The starting design is an antibody Fv that sits with its heavy-chain loops across the β-strands of a bacterial cold-shock domain (CSD)-containing protein, with the light chain alongside. All structures and binding outcomes here are computed, not measured.

Target: MPKGTIRRLMDRGFGFIKTEQEEDLFFHRNDIEGVEFNSLNEGQEVEFERGQGRDGRPAAVKVRLAQPEGE

Starting Fv: VH: EVQLVQSGAEVKKPGSSVKVSCKASGGTSTYIITSWVRQAPGQGLEWMGAIVPTLGYLNYAQKFQGRVTITADESTSTAYMELSSLRSEDTAVYYCARIVLGKRGTTYWGQGTLVTVSS VL: NFMLTQPHSVSESPGKTVTISCTRSSGNIRYKSVQWYQQRPGSAPTTVIYENNQRPSGVPDRFSGSIDSSSNSASLTISGLKTEDEADYYCQSSDNSSDDIVFGGGTKLTVL

Co-folded model of the target and the binder:
């Protein structure tokens, strides 16, 4: 399961995930599951799937807070 | 390595406008936040607004809403800040600051542009 | 919006450690990352800490950053103080609702 860290949240309902790749991965609030965008914090760990945004650029989809294993 | 070079110092009359440029060289990235920040003599840093060109994102500080226009030209890697209806209180050094989003992301600052507003 | 409050000045001797505080007036400091900038007289600011505790390339490891939820504050810690560390230091974060960038008032560090 791909994991990353929220690097930046923007007030128009999008953000960026720090991954192992060179560029951060964009995500939109409509692609978040299980939580509200306004409850997210920069620095939180998330799980996601790789997909595409409206403009064809890479984006994270099905974004959700990461769960520590065994907790 | 990213370098930000701003346009030169300007002396302006009250009521006029100024447009400061900020050209980046060296780095490449899809998502760049460019902020404009000013500093009046002997004072602290004051944020004016920011742009993310690839996302069409534009945000102005409330104090400058209606007087500031921030634009970017992605083909030349240049951002612009225009401040209108200048008055003596607008005398300051104007900085661009660029936040590069990515694994090697950090904030880079231009050298500053002194704008002096006097009659 | 909110305010970031820093002490107006701090001083300490060469070789010692200083901590500069940055207290957020409203909203949880953990929502948006904190950056720290160094500004020497007559010069542009430079980044010494980003994303709460990360150092840009070229910044010595004697500079460190932290945040503390219980006091709703961030700290810049400089150990092994050198005379070249004498500068103004600004913290910076963002508003949760408007995404505005807010700077602290700045702290003048004197190395005696």
């Amino acid at each position: 399961m791909p994991k990353g860290t929220i690097r930046r949240l923007m007030d128009r309902g999008f953000g960026f995930i720090k991954t192992e790749q060179e560029e951060d991965l964009f995500f939109h609030r409509n692609d978040i599951e299980g939580v509200e965008f306004n409850s997210l914090n920069e620095g939180q760990e998330v799980e996601f799937e790789r997909g595409q945004g409206r403009d064809g650029r890479p984006a994270a989809v099905k974004v959700r807070l990461a769960q520590p294993e065994g907790e | 390595e990213v370098q930000l070079v701003q346009s030169g110092a300007e002396v302006k009359k009250p009521g006029s406008s100024v447009k400061v440029s900020c050209k980046a060289s060296g780095g490449t990235s899809t998502y760049i936040i460019t902020s404009w920040v000013r500093q009046a003599p002997g004072q602290g840093l004051e944020w004016m607004g920011a742009i993310v060109p690839t996302l069409g994102y534009l945000n102005y500080a409330q104090k400058f809403q209606g007087r500031v226009t921030i634009t970017a030209d992605e083909s030349t890697s240049t951002a612009y800040m225009e401040l209108s209806s200048l008055r003596s209180e607008d005398t300051a050094v104007y900085y661009c600051a660029r936040i590069v989003l990515g694994k090697r992301g950090t904030t880079y600052w231009g050298q500053g542009t002194l704008v002096t507003v006097s009659s | 919006n909110f305010m970031l409050t820093q002490p107006h000045s701090v001083s300490e001797s060469p070789g010692k450690t200083v901590t500069i505080s940055c207290t957020r007036s409203s909203g949880n400091i953990r929502y948006k990352s904190v950056q720290w900038y160094q500004q020497r007289p007559g010069s542009a600011p430079t980044t010494v800490i980003y994303e709460n505790n990360q150092r840009p390339s070229g910044v010595p490891d004697r500079f460190s950053g932290s945040i503390d939820s219980s006091s709703n504050s961030a700290s810049l810690t400089i150990s092994g103080l050198k005379t070249e560390d004498e500068a103004d230091y600004y913290c910076q974060s963002s508003d949760n609702s408007s995404d505005d960038i807010v700077f602290g008032g700045g702290t003048k560090l004197t190395v005696l």

Antibody residues carry H: or L: and are numbered sequentially along each chain; unprefixed residues belong to the target. H:Tyr31 and H:Leu55 cover an aromatic patch formed by Phe14, Phe16 and Phe26. CDR-H3 reaches Phe16, Arg7 and the acidic loop from Glu22 to Asp24, while the light chain meets Arg7, Asp11, Glu42 and their neighbours. Each mutant is built on the incumbent, the best design so far, and compared with it.

The first mutant, H:K103V, replaces a CDR-H3 lysine that lies against Glu22 and shares a backbone hydrogen bond with it. Predicted binding is essentially unchanged, and the incumbent stays. Valine finds no steady partner, but H:Leu101 now meets Arg8 and L:Lys32 forms a salt bridge with Glu42, which may compensate.

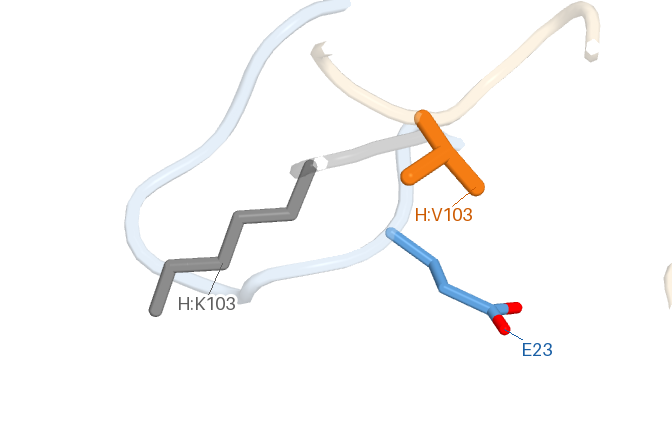
H:K103V near Glu23, with the old binder overlaid on the new pose, the old side chain gray, the new one orange and the target blue. In every panel, a dashed line is a polar contact in that particular model; the text counts only contacts that most of the models share.

In CDR-H2, H:L58E alters a residue whose backbone hydrogen-bonds to Arg12. The predicted effect is neutral, so leucine is retained. The bond survives with glutamate, as one might expect of a main-chain contact.

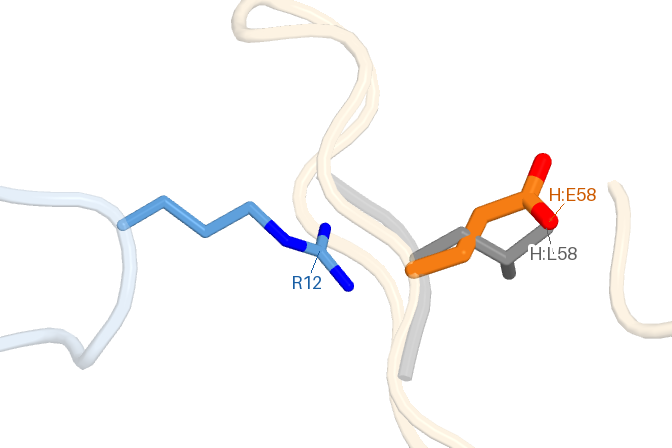
H:L58E beside Arg12.

L:E51Y exchanges the CDR-L2 glutamate that rests against Arg7 and forms a salt bridge with it. This mutant underperforms in silico. Tyrosine only grazes Arg7, and L:Tyr31 loses its backbone bond to Glu42. A neutral ring is probably a poor replacement for the charge pair.

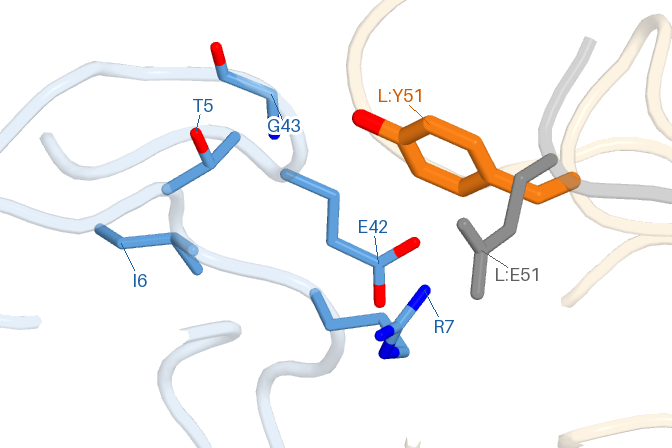
L:E51Y with Arg7, Glu42 and nearby target residues.

H:S29K changes a CDR-H1 serine in marginal contact with Glu23. The result is a predicted loss. Lysine merely brushes Glu23 and Arg57, forming no salt bridge, while neighbouring H:Thr30 loses its side-chain hydrogen bond to Glu23. That disturbance may account for the cost.

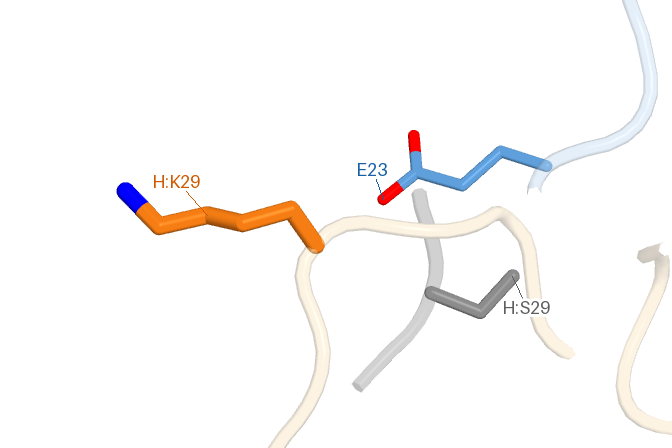
H:S29K near Glu23, with the old binder overlaid on the new pose.

Next, H:L55W puts tryptophan in place of the CDR-H2 leucine that contacts Phe14, Phe16 and Phe26. Predicted binding is far weaker. The complex cannot be modelled reliably, so the new contacts are unknown, but the indole is plausibly too large for the space leucine fills.

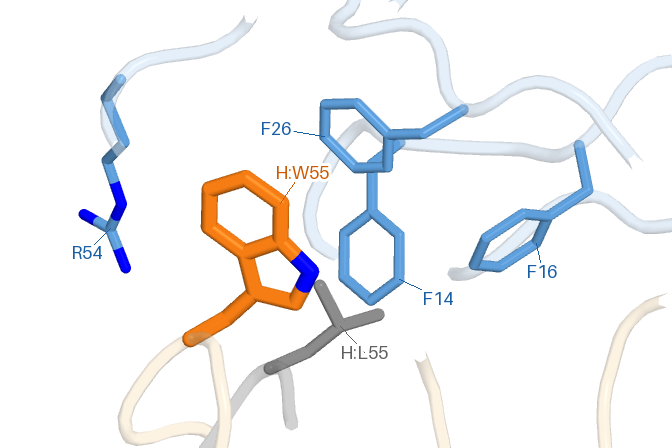
H:L55W with Phe14, Phe16, Phe26 and Arg54.

H:Y31H swaps the CDR-H1 tyrosine lying against Phe16 and Phe26 for histidine. Here the predicted effect is negative. Histidine keeps Phe16 but gives up Phe26, and H:Thr30 loses its hydrogen bonds to Glu23. The smaller, more polar ring seems to cover the patch less well.

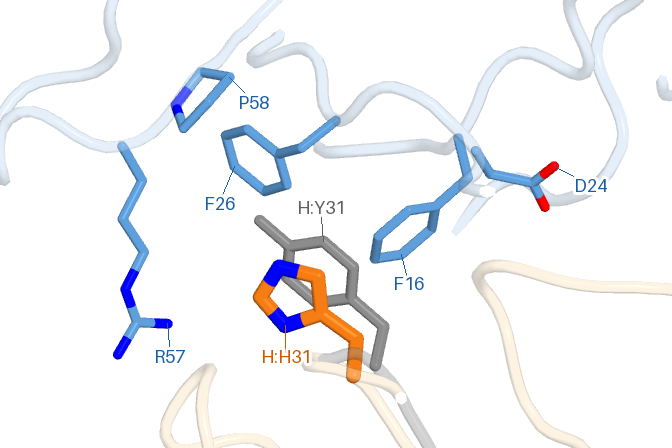
H:Y31H with Phe16, Phe26 and surrounding target residues.

H:Y31S replaces that same partner of Phe16 and Phe26 with serine. The predicted loss is large, and no dependable binding mode emerges. Tyrosine, histidine and serine thus rank in order of size, suggesting that this position needs a broad aromatic surface.

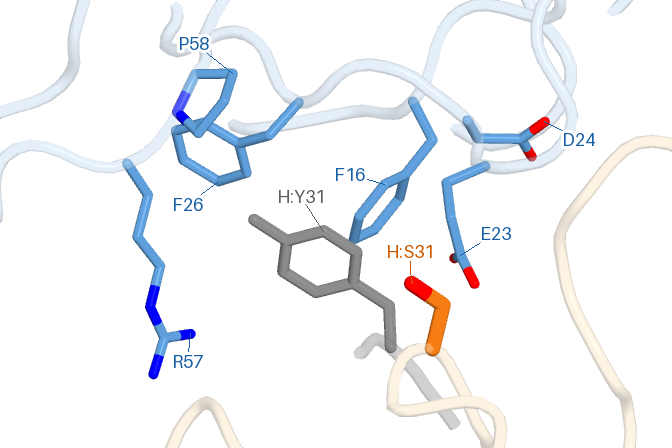
H:Y31S with Phe16, Phe26 and surrounding target residues.

Back in CDR-H3, H:G102N adds a side chain where glycine hydrogen-bonds through its backbone to Arg7 and Asp24. The mutant outperforms the incumbent in silico and takes its place. Asparagine nestles against Phe16 and Asp24, hydrogen-bonds to Glu23 and pairs with the Asp24 backbone. H:Leu101 also engages Arg8, and H:Lys103 meets Glu23. The small amide appears to suit this boundary between aromatic and acidic surfaces, outweighing the loss of the H:Thr30 bonds to Glu23 and of H:Ile33 packing against Met10.

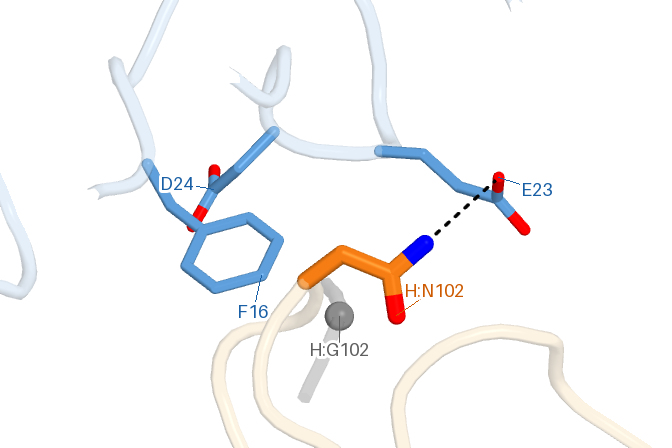
H:G102N with Phe16, Glu23 and Asp24, the old binder overlaid on the new pose.

The next mutant combines H:T30Q, H:V100E and L:S98R. The threonine leans on Arg57, while the valine only skims Arg8 and the serine Asp11 and Arg12. Together they give a predicted gain, and all three are carried forward. H:Gln30 adds a hydrogen bond to Arg57, and the CDR-H3 backbone gains bonds to Arg7, although L:Glu51 loses a salt bridge to Arg8. H:Glu100 lies at the fringe of Arg7 and Arg8, and L:Arg98 at the fringe of Asp11. Glutamine's reach and the complementary charges could both help, but no substitution can be credited alone.

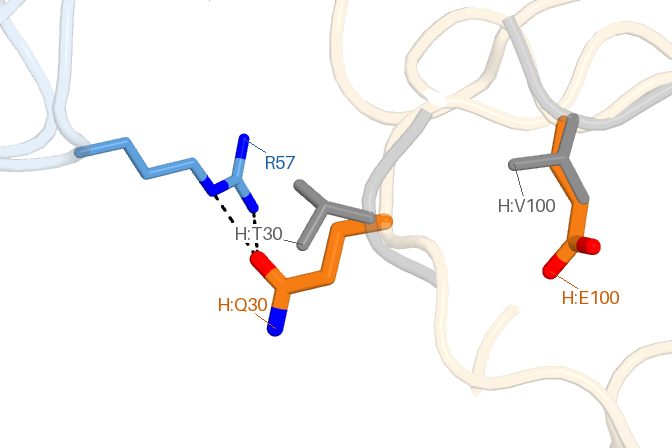
H:T30Q and H:V100E, shown with Arg57.

H:Y57E, H:N102F and L:D99H also come together. In the incumbent, the tyrosine contacts Met10 and Arg12, the asparagine engages Phe16, Glu23 and Asp24, and the aspartate touches Met10 and bonds to the Asp11 backbone despite their like charges. This combination underperforms badly in silico, leaving no trustworthy pose to inspect. Lost packing at H:57 or lost hydrogen bonds at the other sites could be responsible; their effects cannot be separated.

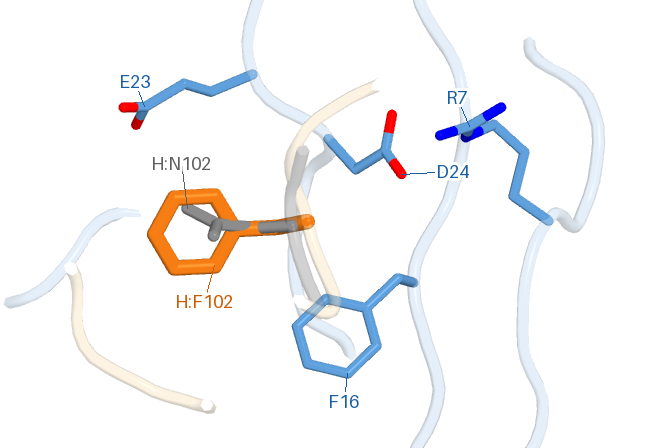
H:N102F with Arg7, Phe16, Glu23 and Asp24.

Another mutant carries H:L101H, L:R30K and L:S97R. The leucine sits against Arg8, Met10 and Phe16, with backbone bonds to Arg7 and Arg8; L:Arg30 has no persistent partner, and L:Ser97 just reaches Asp11. Predicted binding is weaker. Histidine contacts Arg8, Phe16 and Asp24 but not Met10, and both light-chain replacements remain peripheral. Despite new hydrogen bonds, those from H:Gln30 to Arg57 and H:Asn102 to Glu23 disappear. A polar ring may unsettle the packing, though its contribution is not isolated.

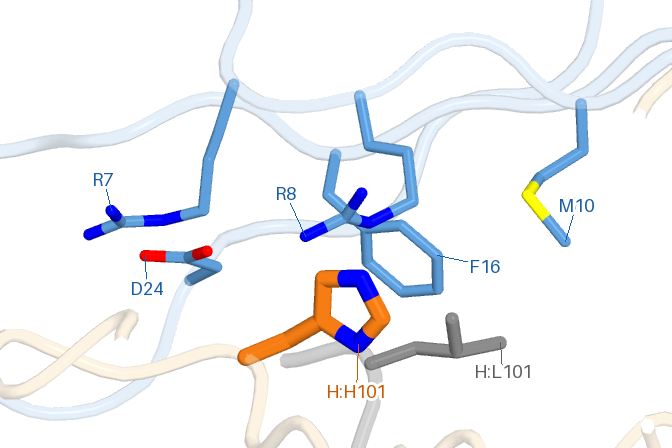
H:L101H among Arg7, Arg8, Met10, Phe16 and Asp24.

H:L101V changes only that leucine, between Arg8, Met10 and Phe16. A predicted loss follows. Valine still touches Arg8 and Phe16 but lacks the Met10 contact and the backbone bonds to both arginines. Its shorter, β-branched shape probably seats the loop less well.

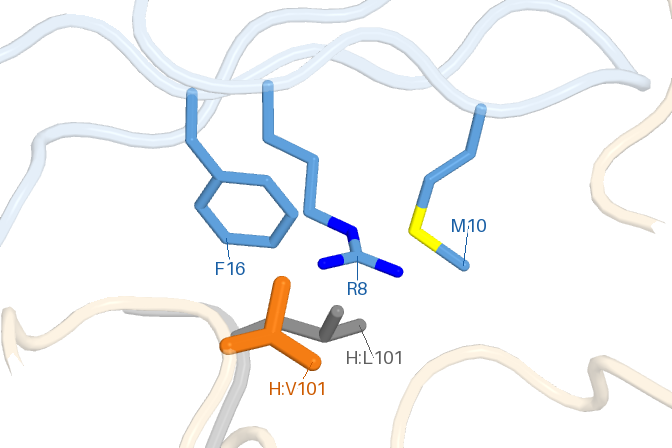
H:L101V with Arg8, Met10 and Phe16.

In CDR-H1, H:I33Y replaces an isoleucine that by now scarcely reaches Met10. Predicted binding is stronger, making this the incumbent. Tyrosine packs against Met10, although L:Lys32 loses some contact with Glu42. The longer side chain likely closes a gap, and aromatic rings generally pair well with methionine.

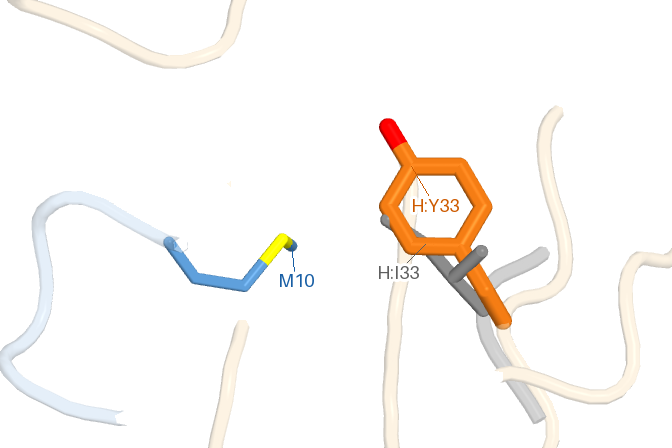
H:I33Y beside Met10.

H:R104P alters a CDR-H3 arginine that forms a salt bridge with Asp24 and bonds to the backbones of Thr19, Gln21 and Glu22, while lying against the like-charged Arg7 and Lys18. The predicted effect is negative. Proline keeps only the Arg7 contact, and H:Lys103 loses its salt bridge to Glu23. The polar network is apparently worth more than any relief from repulsion, and proline may also constrain the loop.

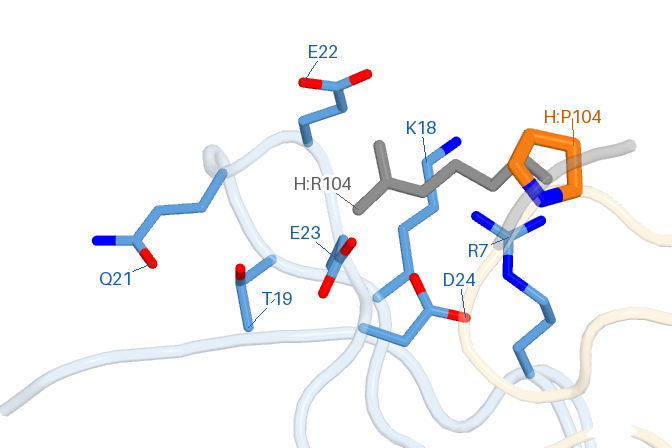
H:R104P with Arg7, Lys18, Thr19 and Gln21 through Asp24.

H:T54Y places tyrosine where a CDR-H2 threonine rests on Arg57. The mutant is about level in silico, and threonine stays. Tyrosine preserves the packing and adds a hydrogen bond to Arg57, while H:Arg104 loses its bond to Glu22. These changes may offset each other, but the contacts do not settle it.

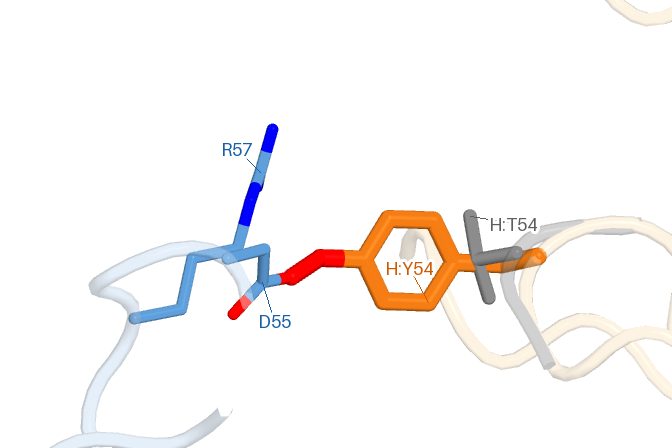
H:T54Y near Asp55 and Arg57.

The best design overall carries H:T30Q, H:I33Y, H:V100E, H:G102N and L:S98R. Its predicted binding is far stronger than that of the starting Fv, and its interface is modelled with confidence.

Final Fv: VH: EVQLVQSGAEVKKPGSSVKVSCKASGGTSQYIYTSWVRQAPGQGLEWMGAIVPTLGYLNYAQKFQGRVTITADESTSTAYMELSSLRSEDTAVYYCARIELNKRGTTYWGQGTLVTVSS VL: NFMLTQPHSVSESPGKTVTISCTRSSGNIRYKSVQWYQQRPGSAPTTVIYENNQRPSGVPDRFSGSIDSSSNSASLTISGLKTEDEADYYCQSSDNSRDDIVFGGGTKLTVL

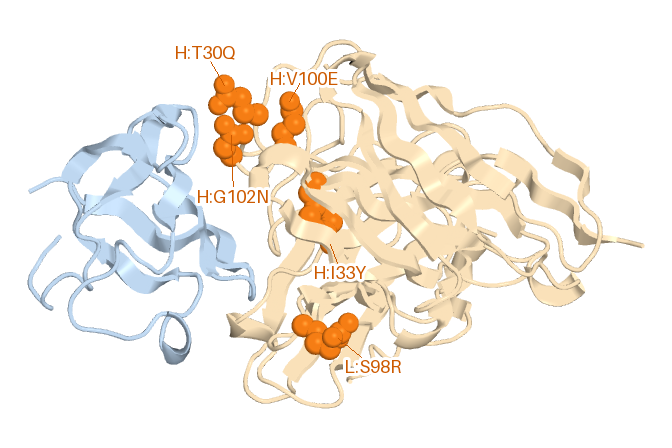
The final complex, with the target pale blue, the binder pale orange and the side chains that differ from the start as orange spheres.

For this target, the predictions favor a closely fitted hydrophobic centre: tyrosine at H:31 and leucines at H:55 and H:101 over the phenylalanines, with tyrosine at H:33 reaching Met10. Around it they favor polar partners, namely asparagine at H:102 and arginine at H:104 for the acidic loop, and glutamate at L:51 for Arg7. H:Gln30, H:Glu100 and L:Arg98 are supported only as a set, while H:54, H:58 and H:103 each tolerate the one alternative tried. The predictions argue against shrinking H:31 or H:101, placing tryptophan at H:55 or lysine at H:29, and giving up the salt bridges at L:51 and H:104.